Biochemist: The target is a nucleotide modification associated domain-containing protein from Flavobacteriaceae, with this sequence: MNKTIAQYNEVISQCKQLFVSKMTDYGSAWRILRLPSLTDQIFIKAQRIRGLQENKPRKIQEDETAEFVGIVNYSAMALIQIEKGVAQQPDLDTQQATQWYDKVVEQTRQLMEDKTTIMARLGVICESVHLLI

The starting binder is this nanobody, numbered sequentially along the chain rather than by an antibody scheme: QVQLVESGGGLVQAGGSLRLSCGASGTSFSRLSMGWYRQASGKQRELVASISIKGGTNYADSVKGRFTISRDNAKNTVYLQMNSLKPEDTAVYYCKALWMSRFDDSFYWGQGTQVTVSS

Modelled complex:
């Protein structure tokens, strides 16, 4: 459990650097994208990962990491668009967008913790019932 | 292809300062977003500071007000000025470069430099 959360946080810190860098350089143009457009970008990156895995060049892992980071960030943006709705024009500065990014990432982390806790509690309950029977 | 070389690490007493440097080669530095990460023994690697191609900066809460990231595009170098160092800042510090386009992103890592803060 702690290992999974630590791995999650490490990956997210790399994803966040990319997200923040694109926000500061290109702004919040993604705020006007509808969910099918975000899905299309995720699909394109997934196809690139499949192509890299099938061809297996020597630097495949580094290229795959960048594509996976892109998928994570488009998914985070999709979660933001679900909660805030699609904007008619870019409406967030970097600090505001980063706060929203951190919010949806934290919600995902919390779901991971809750799921792990539920499985541990079910294990304890099952063990206790066994002893009583 | 981008190559990154860190320098400036070492042993320093608590309350002291160090300045890390990361030199980049292999492409135009002004087109790279740069960052510093650190990894303490047994811990996850974490982002410390980043600086975009337009100079926008971001800092981890744990270093705000003590660390400053800056870049010198003429020297192809990014810096991390670390002041008021604490034992908790002890880690290997890694330079990272992001090359970004509309559809493709590339990540490049340095080999790391050790920073040790003693009390």
């Amino acid at each position: 459990m702690n290992k999974t959360i630590a791995q999650y946080n490490e990956v997210i810190s790399q994803c966040k650097q990319l997200f923040v860098s694109k926000m500061t350089d290109y702004g919040s143009a993604w705020r006007i994208l509808r969910l099918p457009s975000l899905t299309d970008q995720i699909f394109i990156k997934a196809q690139r990962i499949r192509g890299l895995q099938e061809n297996k060049p020597r630097k495949i892992q580094e290229d795959e990491t960048a594509e996976f980071v892109g998928i994570v960030n488009y998914s985070a943006m999709a979660l933001i668009q679900i909660e805030k709705g699609v904007a008619q024009q870019p409406d967030l500065d970097t600090q505001q967008a980063t706060q929203w990014y951190d919010k949806v990432v934290e919600q995902t982390r919390q779901l991971m913790e809750d799921k792990t806790t539920i499985m541990a509690r079910l294990g304890v309950i099952c063990e206790s019932v066994h002893l009583l029977i | 292809q981008v190559q990154l070389v860190e320098s400036g690490g070492g042993l320093v007493q608590a309350g002291g300062s160090l300045r890390l440097s990361c030199g980049a080669s292999g492409t135009s530095f002004s087109r790279l977003s740069m960052g510093w990460y650190r990894q303490a023994s047994g811990k996850q690697r974490e982002l410390v500071a980043s600086i975009s191609i337009k100079g926008g900066t971001n800092y981890a809460d744990s270093v705000k007000g003590r660390f400053t990231i800056s870049r010198d595009n003429a020297k192809n170098t990014v810096y991390l000025q670390m002041n008021s160092l604490k034992p908790e800042d002890t880690a290997v510090y890694y330079c990272k470069a992001l090359w970004m386009s509309r559809f493709d992103d590339s990540f490049y890592w340095g080999q790391g430099t050790q920073v040790t803060v003693s009390s």

What does the site look like?

Structural biologist: It is helical. The target's Leu18, Val20, Ala66 and Val69 offer nonpolar surface amid polar residues such as Gln14 and Gln17, acidic Asp25 and Glu67, and basic Lys22, Lys45 and Arg48. All the structures and outcomes here are computed predictions, and real binding may differ.

Biochemist: Which way does affinity move with Lys96Tyr in CDR3?

Structural biologist: Downward, the prediction says. Lys96 only grazes the target's Gln14 and Gln17, and the tyrosine design has no reliable pose, so the cause is unclear.

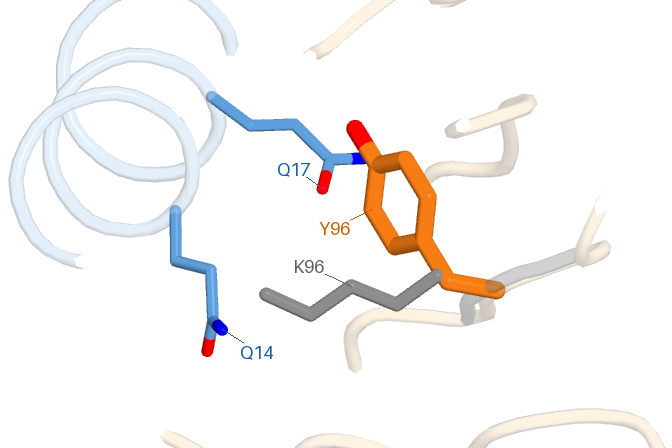
Lys96Tyr laid onto the parent's pose by Gln14 and Gln17, with the old side chain gray, the new one orange and target residues blue. Only one of the repeated predictions is pictured each time, with dashes for its possible hydrogen bonds; only those that persist from model to model count as bonds in the text.

Biochemist: Is Arg102Gly, also in CDR3, a neutral change?

Structural biologist: No, it is predicted to be detrimental. Arg102 just brushes the target's Lys22. Glycine may loosen the loop, but the model cannot place this design with confidence.

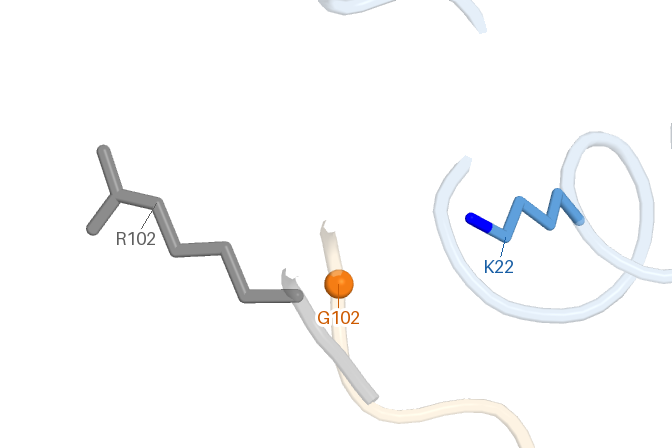
Arg102Gly near the target's Lys22.

Biochemist: Should I worry about Gly35Tyr + Phe107Trp?

Structural biologist: Yes, binding is predicted to worsen. Gly35 in CDR1 lies close to the target's Gln17, while Phe107 in CDR3 rests on Thr65, Ala66 and Val69. Either larger residue could crowd the interface, though no dependable pose emerges to show it.

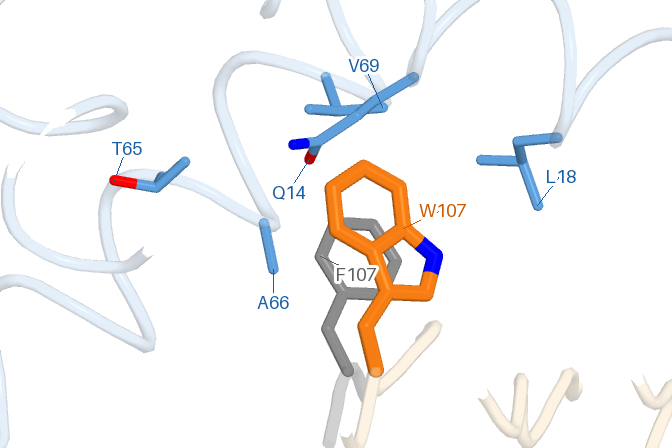
Phe107Trp with the target's Gln14, Leu18, Thr65, Ala66 and Val69.

Biochemist: If the parent sequence acquires Leu98Pro, where would binding go?

Structural biologist: Downward, in the model. This CDR3 leucine sits against the target's Gln17 and Leu18. Proline has less reach and constrains the backbone, either of which might matter, but its pose is uncertain.

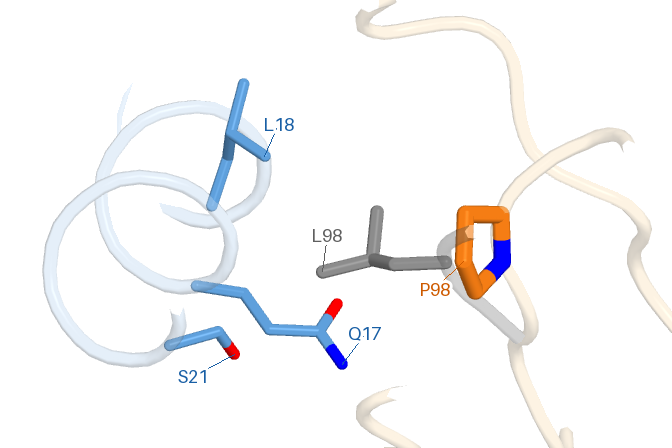
Leu98Pro laid onto the parent's pose near Gln17, Leu18 and Ser21.

Biochemist: What does Ile53Arg in CDR2 do?

Structural biologist: It strengthens predicted binding. Isoleucine merely leans on the target's Asp25, whereas arginine keeps that contact and adds a salt bridge, the likely source of the gain. The binder's Arg45 also pairs with Glu10, although its Met100 leaves Leu18. This design becomes the parent sequence.

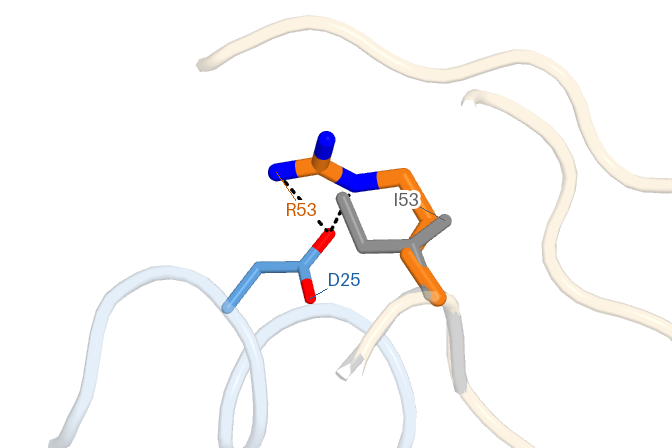
Ile53Arg beside the target's Asp25.

Biochemist: Which direction does affinity take with Asp104Asn in CDR3?

Structural biologist: Upward, by prediction. Aspartate forms a salt bridge with the target's Arg48 but also lies near negative Glu67. Asparagine hydrogen-bonds to Arg48 without that repulsion, which seems a worthwhile trade. The binder's Met100 returns to Leu18, while some other contacts lapse. The mutation is carried forward.

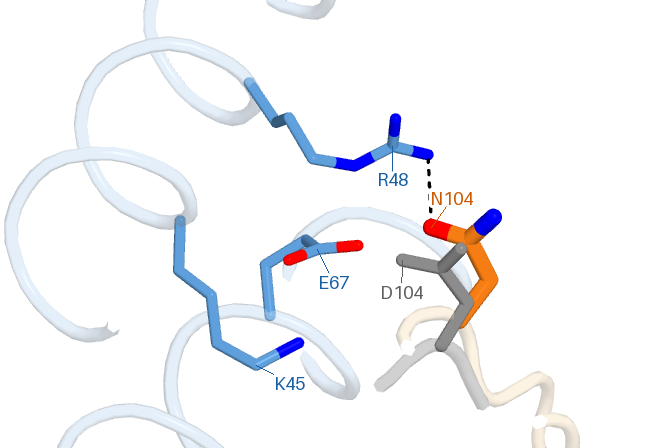
Asp104Asn among the target's Lys45, Arg48 and Glu67.

Biochemist: Is Phe107Leu neutral for binding?

Structural biologist: No, the predicted loss is large, and no trustworthy pose remains. Leucine is still hydrophobic, so I infer that the target's Thr65, Ala66 and Val69 need the ring's breadth or flat shape too.

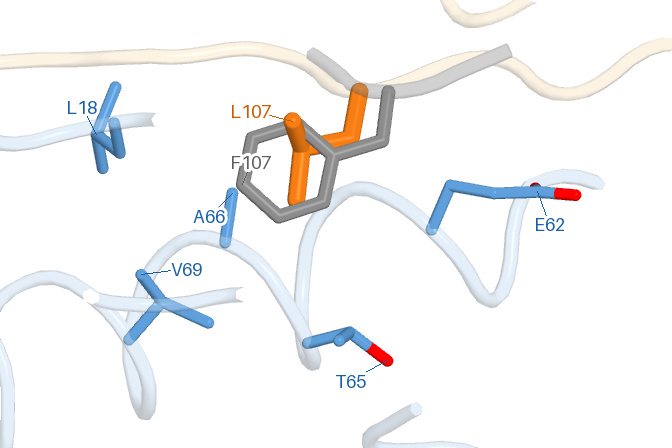
Phe107Leu with the target's Leu18, Glu62, Thr65, Ala66 and Val69.

Biochemist: Might Ser33Asp + Ser101Asp wreck binding?

Structural biologist: Yes, it is predicted to fall sharply. Yet Asp33 in CDR1 hydrogen-bonds to the target's Ser21, which serine only skims, and position 101 in CDR3 keeps its backbone bond to Lys22. The binder's Leu98 loses Gln17 and its Met100 loses Leu18. Perhaps the added charges are costly to bury, but neither can be singled out.

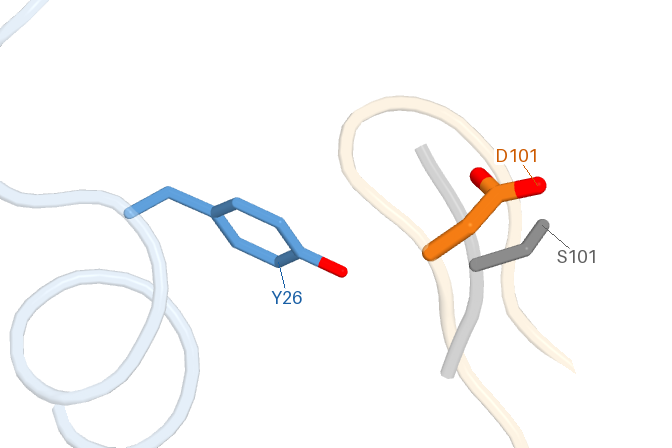
Ser101Asp near the target's Tyr26.

Biochemist: Suppose the parent sequence takes on Asn58Tyr + Asp105Met. Where does binding move?

Structural biologist: Most likely downward, according to the model. In CDR2, Tyr58 settles on the target's Val20 and Thr98, where asparagine makes little contact. In CDR3, position 105 gives up Leu18 and a salt bridge to Lys22, moving to Thr65, Ala66 and Val69. The lost bridge may outweigh the new packing, though framework contacts shift too and the mutations come together.

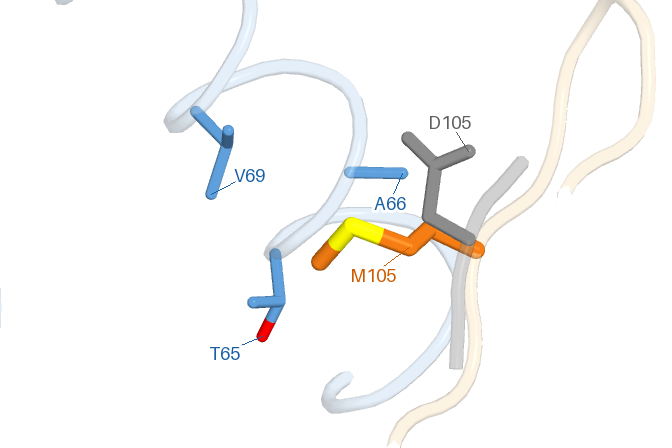
Asp105Met by the target's Thr65, Ala66 and Val69, with the old binder laid onto the new pose.

Biochemist: What does Ser50Asp in CDR2 do to binding?

Structural biologist: It weakens it in the prediction. Serine fits against the target's Gln17, while aspartate finds no lasting partner. An unpaired charge is probably unwelcome there.

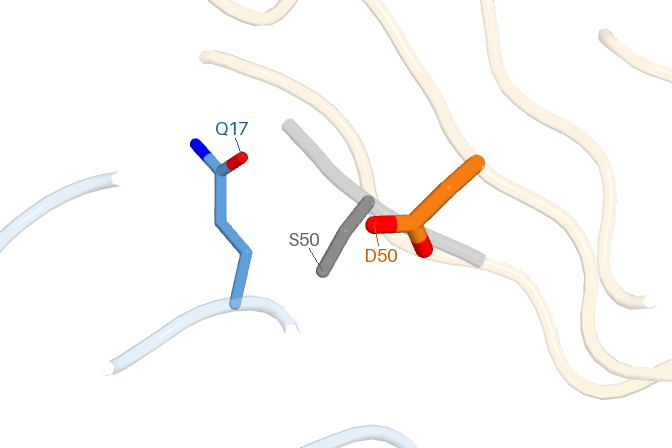
Ser50Asp near the target's Gln17.

Biochemist: Which way does affinity go with Leu98Ile + Phe103Val?

Structural biologist: Predicted affinity rises. Ile98 covers the target's Gln17 and Leu18 as leucine does. Val103, also in CDR3, only grazes Lys45, where Phe103 makes a backbone hydrogen bond, and the binder's Asn104 now packs against Arg48. These contacts do not clearly explain the gain or assign it to either mutation. Both join the parent sequence.

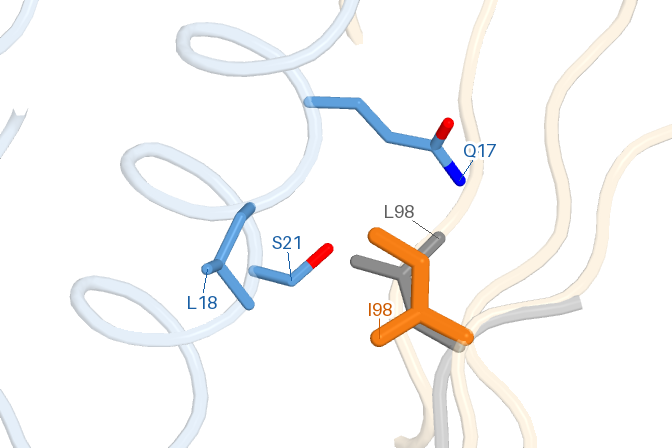
Leu98Ile with the target's Gln17, Leu18 and Ser21.

Biochemist: Is Ile98Ser a neutral change?

Structural biologist: No, it is predicted to be highly detrimental. Serine hardly reaches the target's Gln17 and Leu18, and the binder's Lys96 loses a hydrogen bond to Gln14. Together with the proline result, this suggests the position needs a sizeable hydrophobic side chain.

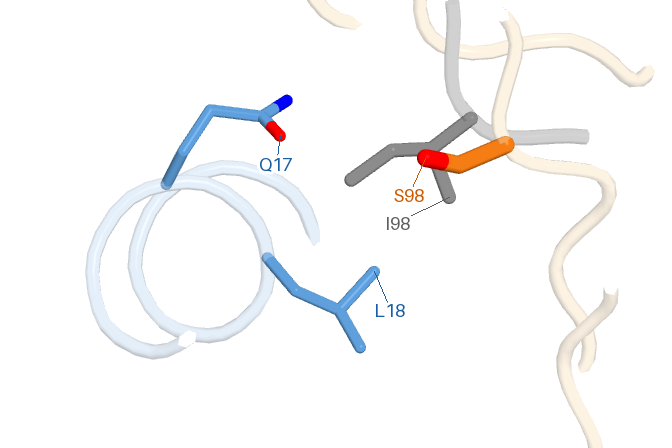
Ile98Ser facing the target's Gln17 and Leu18.

Biochemist: Should Phe107Met worry me?

Structural biologist: Yes, weaker binding is expected. Methionine holds the target's Ala66 and Val69 but lets go of Thr65. Its flexible chain may adapt better than leucine's while still covering less than the ring.

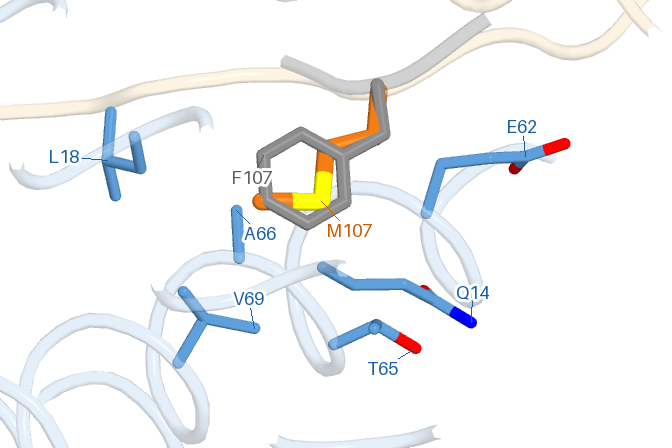
Phe107Met with the target's Gln14, Leu18, Glu62, Thr65, Ala66 and Val69.

Biochemist: If the parent sequence gains Asn58Leu + Ser106Lys, where would binding head?

Structural biologist: Upward, the model suggests. Leu58 nestles against the target's Lys16 and Val20, which asparagine only brushes, and the binder's Ser52 gains a hydrogen bond to Thr24. Lys106 in CDR3, like serine, scarcely meets Asp63. The nonpolar packing is a plausible cause, but it is not isolated. Both mutations are kept.

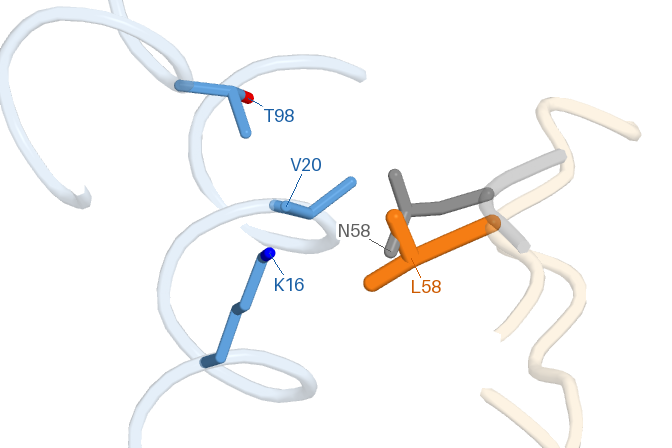
Asn58Leu with the target's Lys16, Val20 and Thr98.

Biochemist: What do Ser52Arg + Leu58Tyr do together in CDR2?

Structural biologist: They weaken modelled binding. Arg52 retains serine's hydrogen bond to the target's Thr24 and spreads over Val20 and Ser21. However, Tyr58 loses leucine's hold on Lys16 and Val20, and the binder's Lys54 no longer bonds to the backbone of Asp25. The two bulky residues may be too much for this loop.

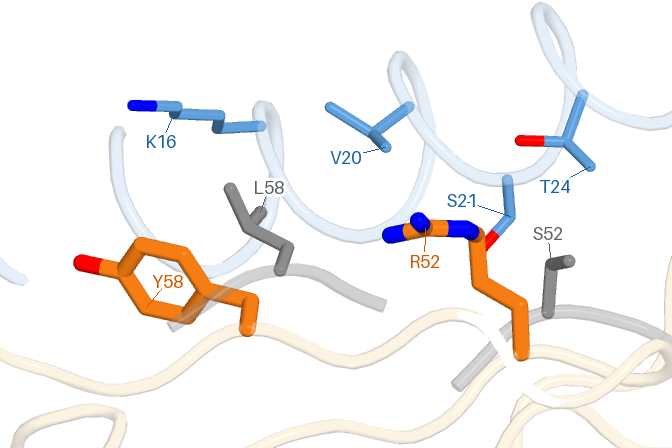
Ser52Arg + Leu58Tyr by the target's Lys16, Val20, Ser21 and Thr24.

Biochemist: Which direction does affinity move with Gly56Ser in CDR2?

Structural biologist: It stays about level in the prediction. Glycine has no stable contact, and serine just reaches the target's Thr24. The binder's Lys54 loses its bond to the Asp25 backbone, with little apparent net cost. The parent sequence keeps glycine.

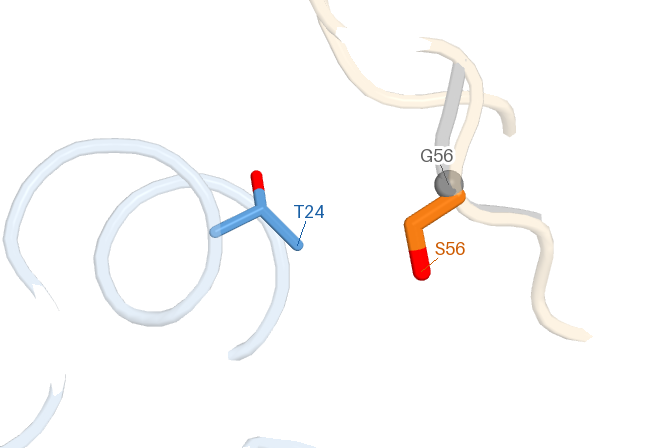
Gly56Ser near the target's Thr24.

Biochemist: Is Met100Val in CDR3 neutral?

Structural biologist: Yes, roughly neutral by prediction. Methionine spans the target's Leu18, Ser21 and Lys22, while valine reaches only Lys22. The binder's Arg53 gains packing on Asp25 and its Trp109 a hydrogen bond to Glu62, which may compensate. Methionine stays.

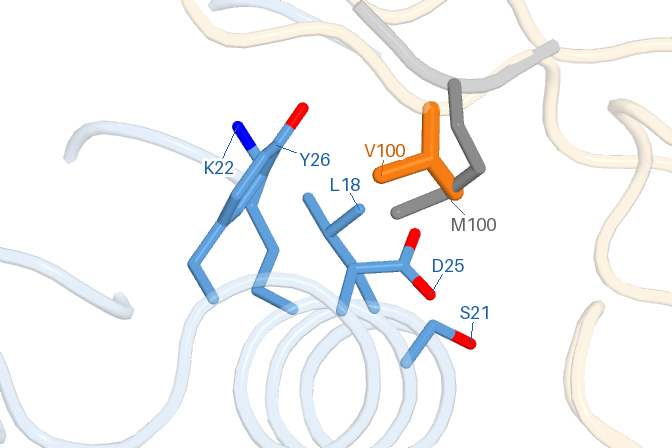
Met100Val with the target's Leu18, Ser21, Lys22, Asp25 and Tyr26.

Biochemist: Which design is best overall?

Structural biologist: The one carrying Ile53Arg + Asn58Leu + Leu98Ile + Phe103Val + Asp104Asn + Ser106Lys. Its predicted binding is far better than the starting nanobody's, and its interface is modelled with confidence: QVQLVESGGGLVQAGGSLRLSCGASGTSFSRLSMGWYRQASGKQRELVASISRKGGTLYADSVKGRFTISRDNAKNTVYLQMNSLKPEDTAVYYCKAIWMSRVNDKFYWGQGTQVTVSS

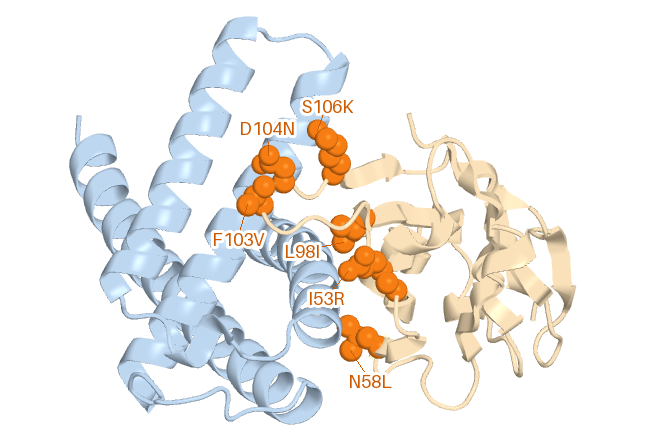
The final complex, with the target pale blue, the binder pale orange and side chains that differ from the start as orange spheres.

Biochemist: So what does this target want from a binder?

Structural biologist: The predictions favor hydrophobic anchors in CDR3: phenylalanine at 107 over the target's Thr65, Ala66 and Val69, and isoleucine or leucine at 98 against Gln17 and Leu18. They favor arginine at 53 opposite Asp25, and neutral asparagine over aspartate at 104 near Glu67. With less certainty, since these come from paired mutations, they favor leucine at 58 on Val20 and keeping the binder's Asp105 paired with Lys22.

The binder's Lys96, Arg102 and Ser50 are best retained, while positions 56 and 100 tolerate the modest changes tried. The predictions argue against leucine or methionine at 107, serine or proline at 98, aspartate at 50 or at 33 and 101 together, and the bulky pairs at 35 and 107 or at 52 and 58.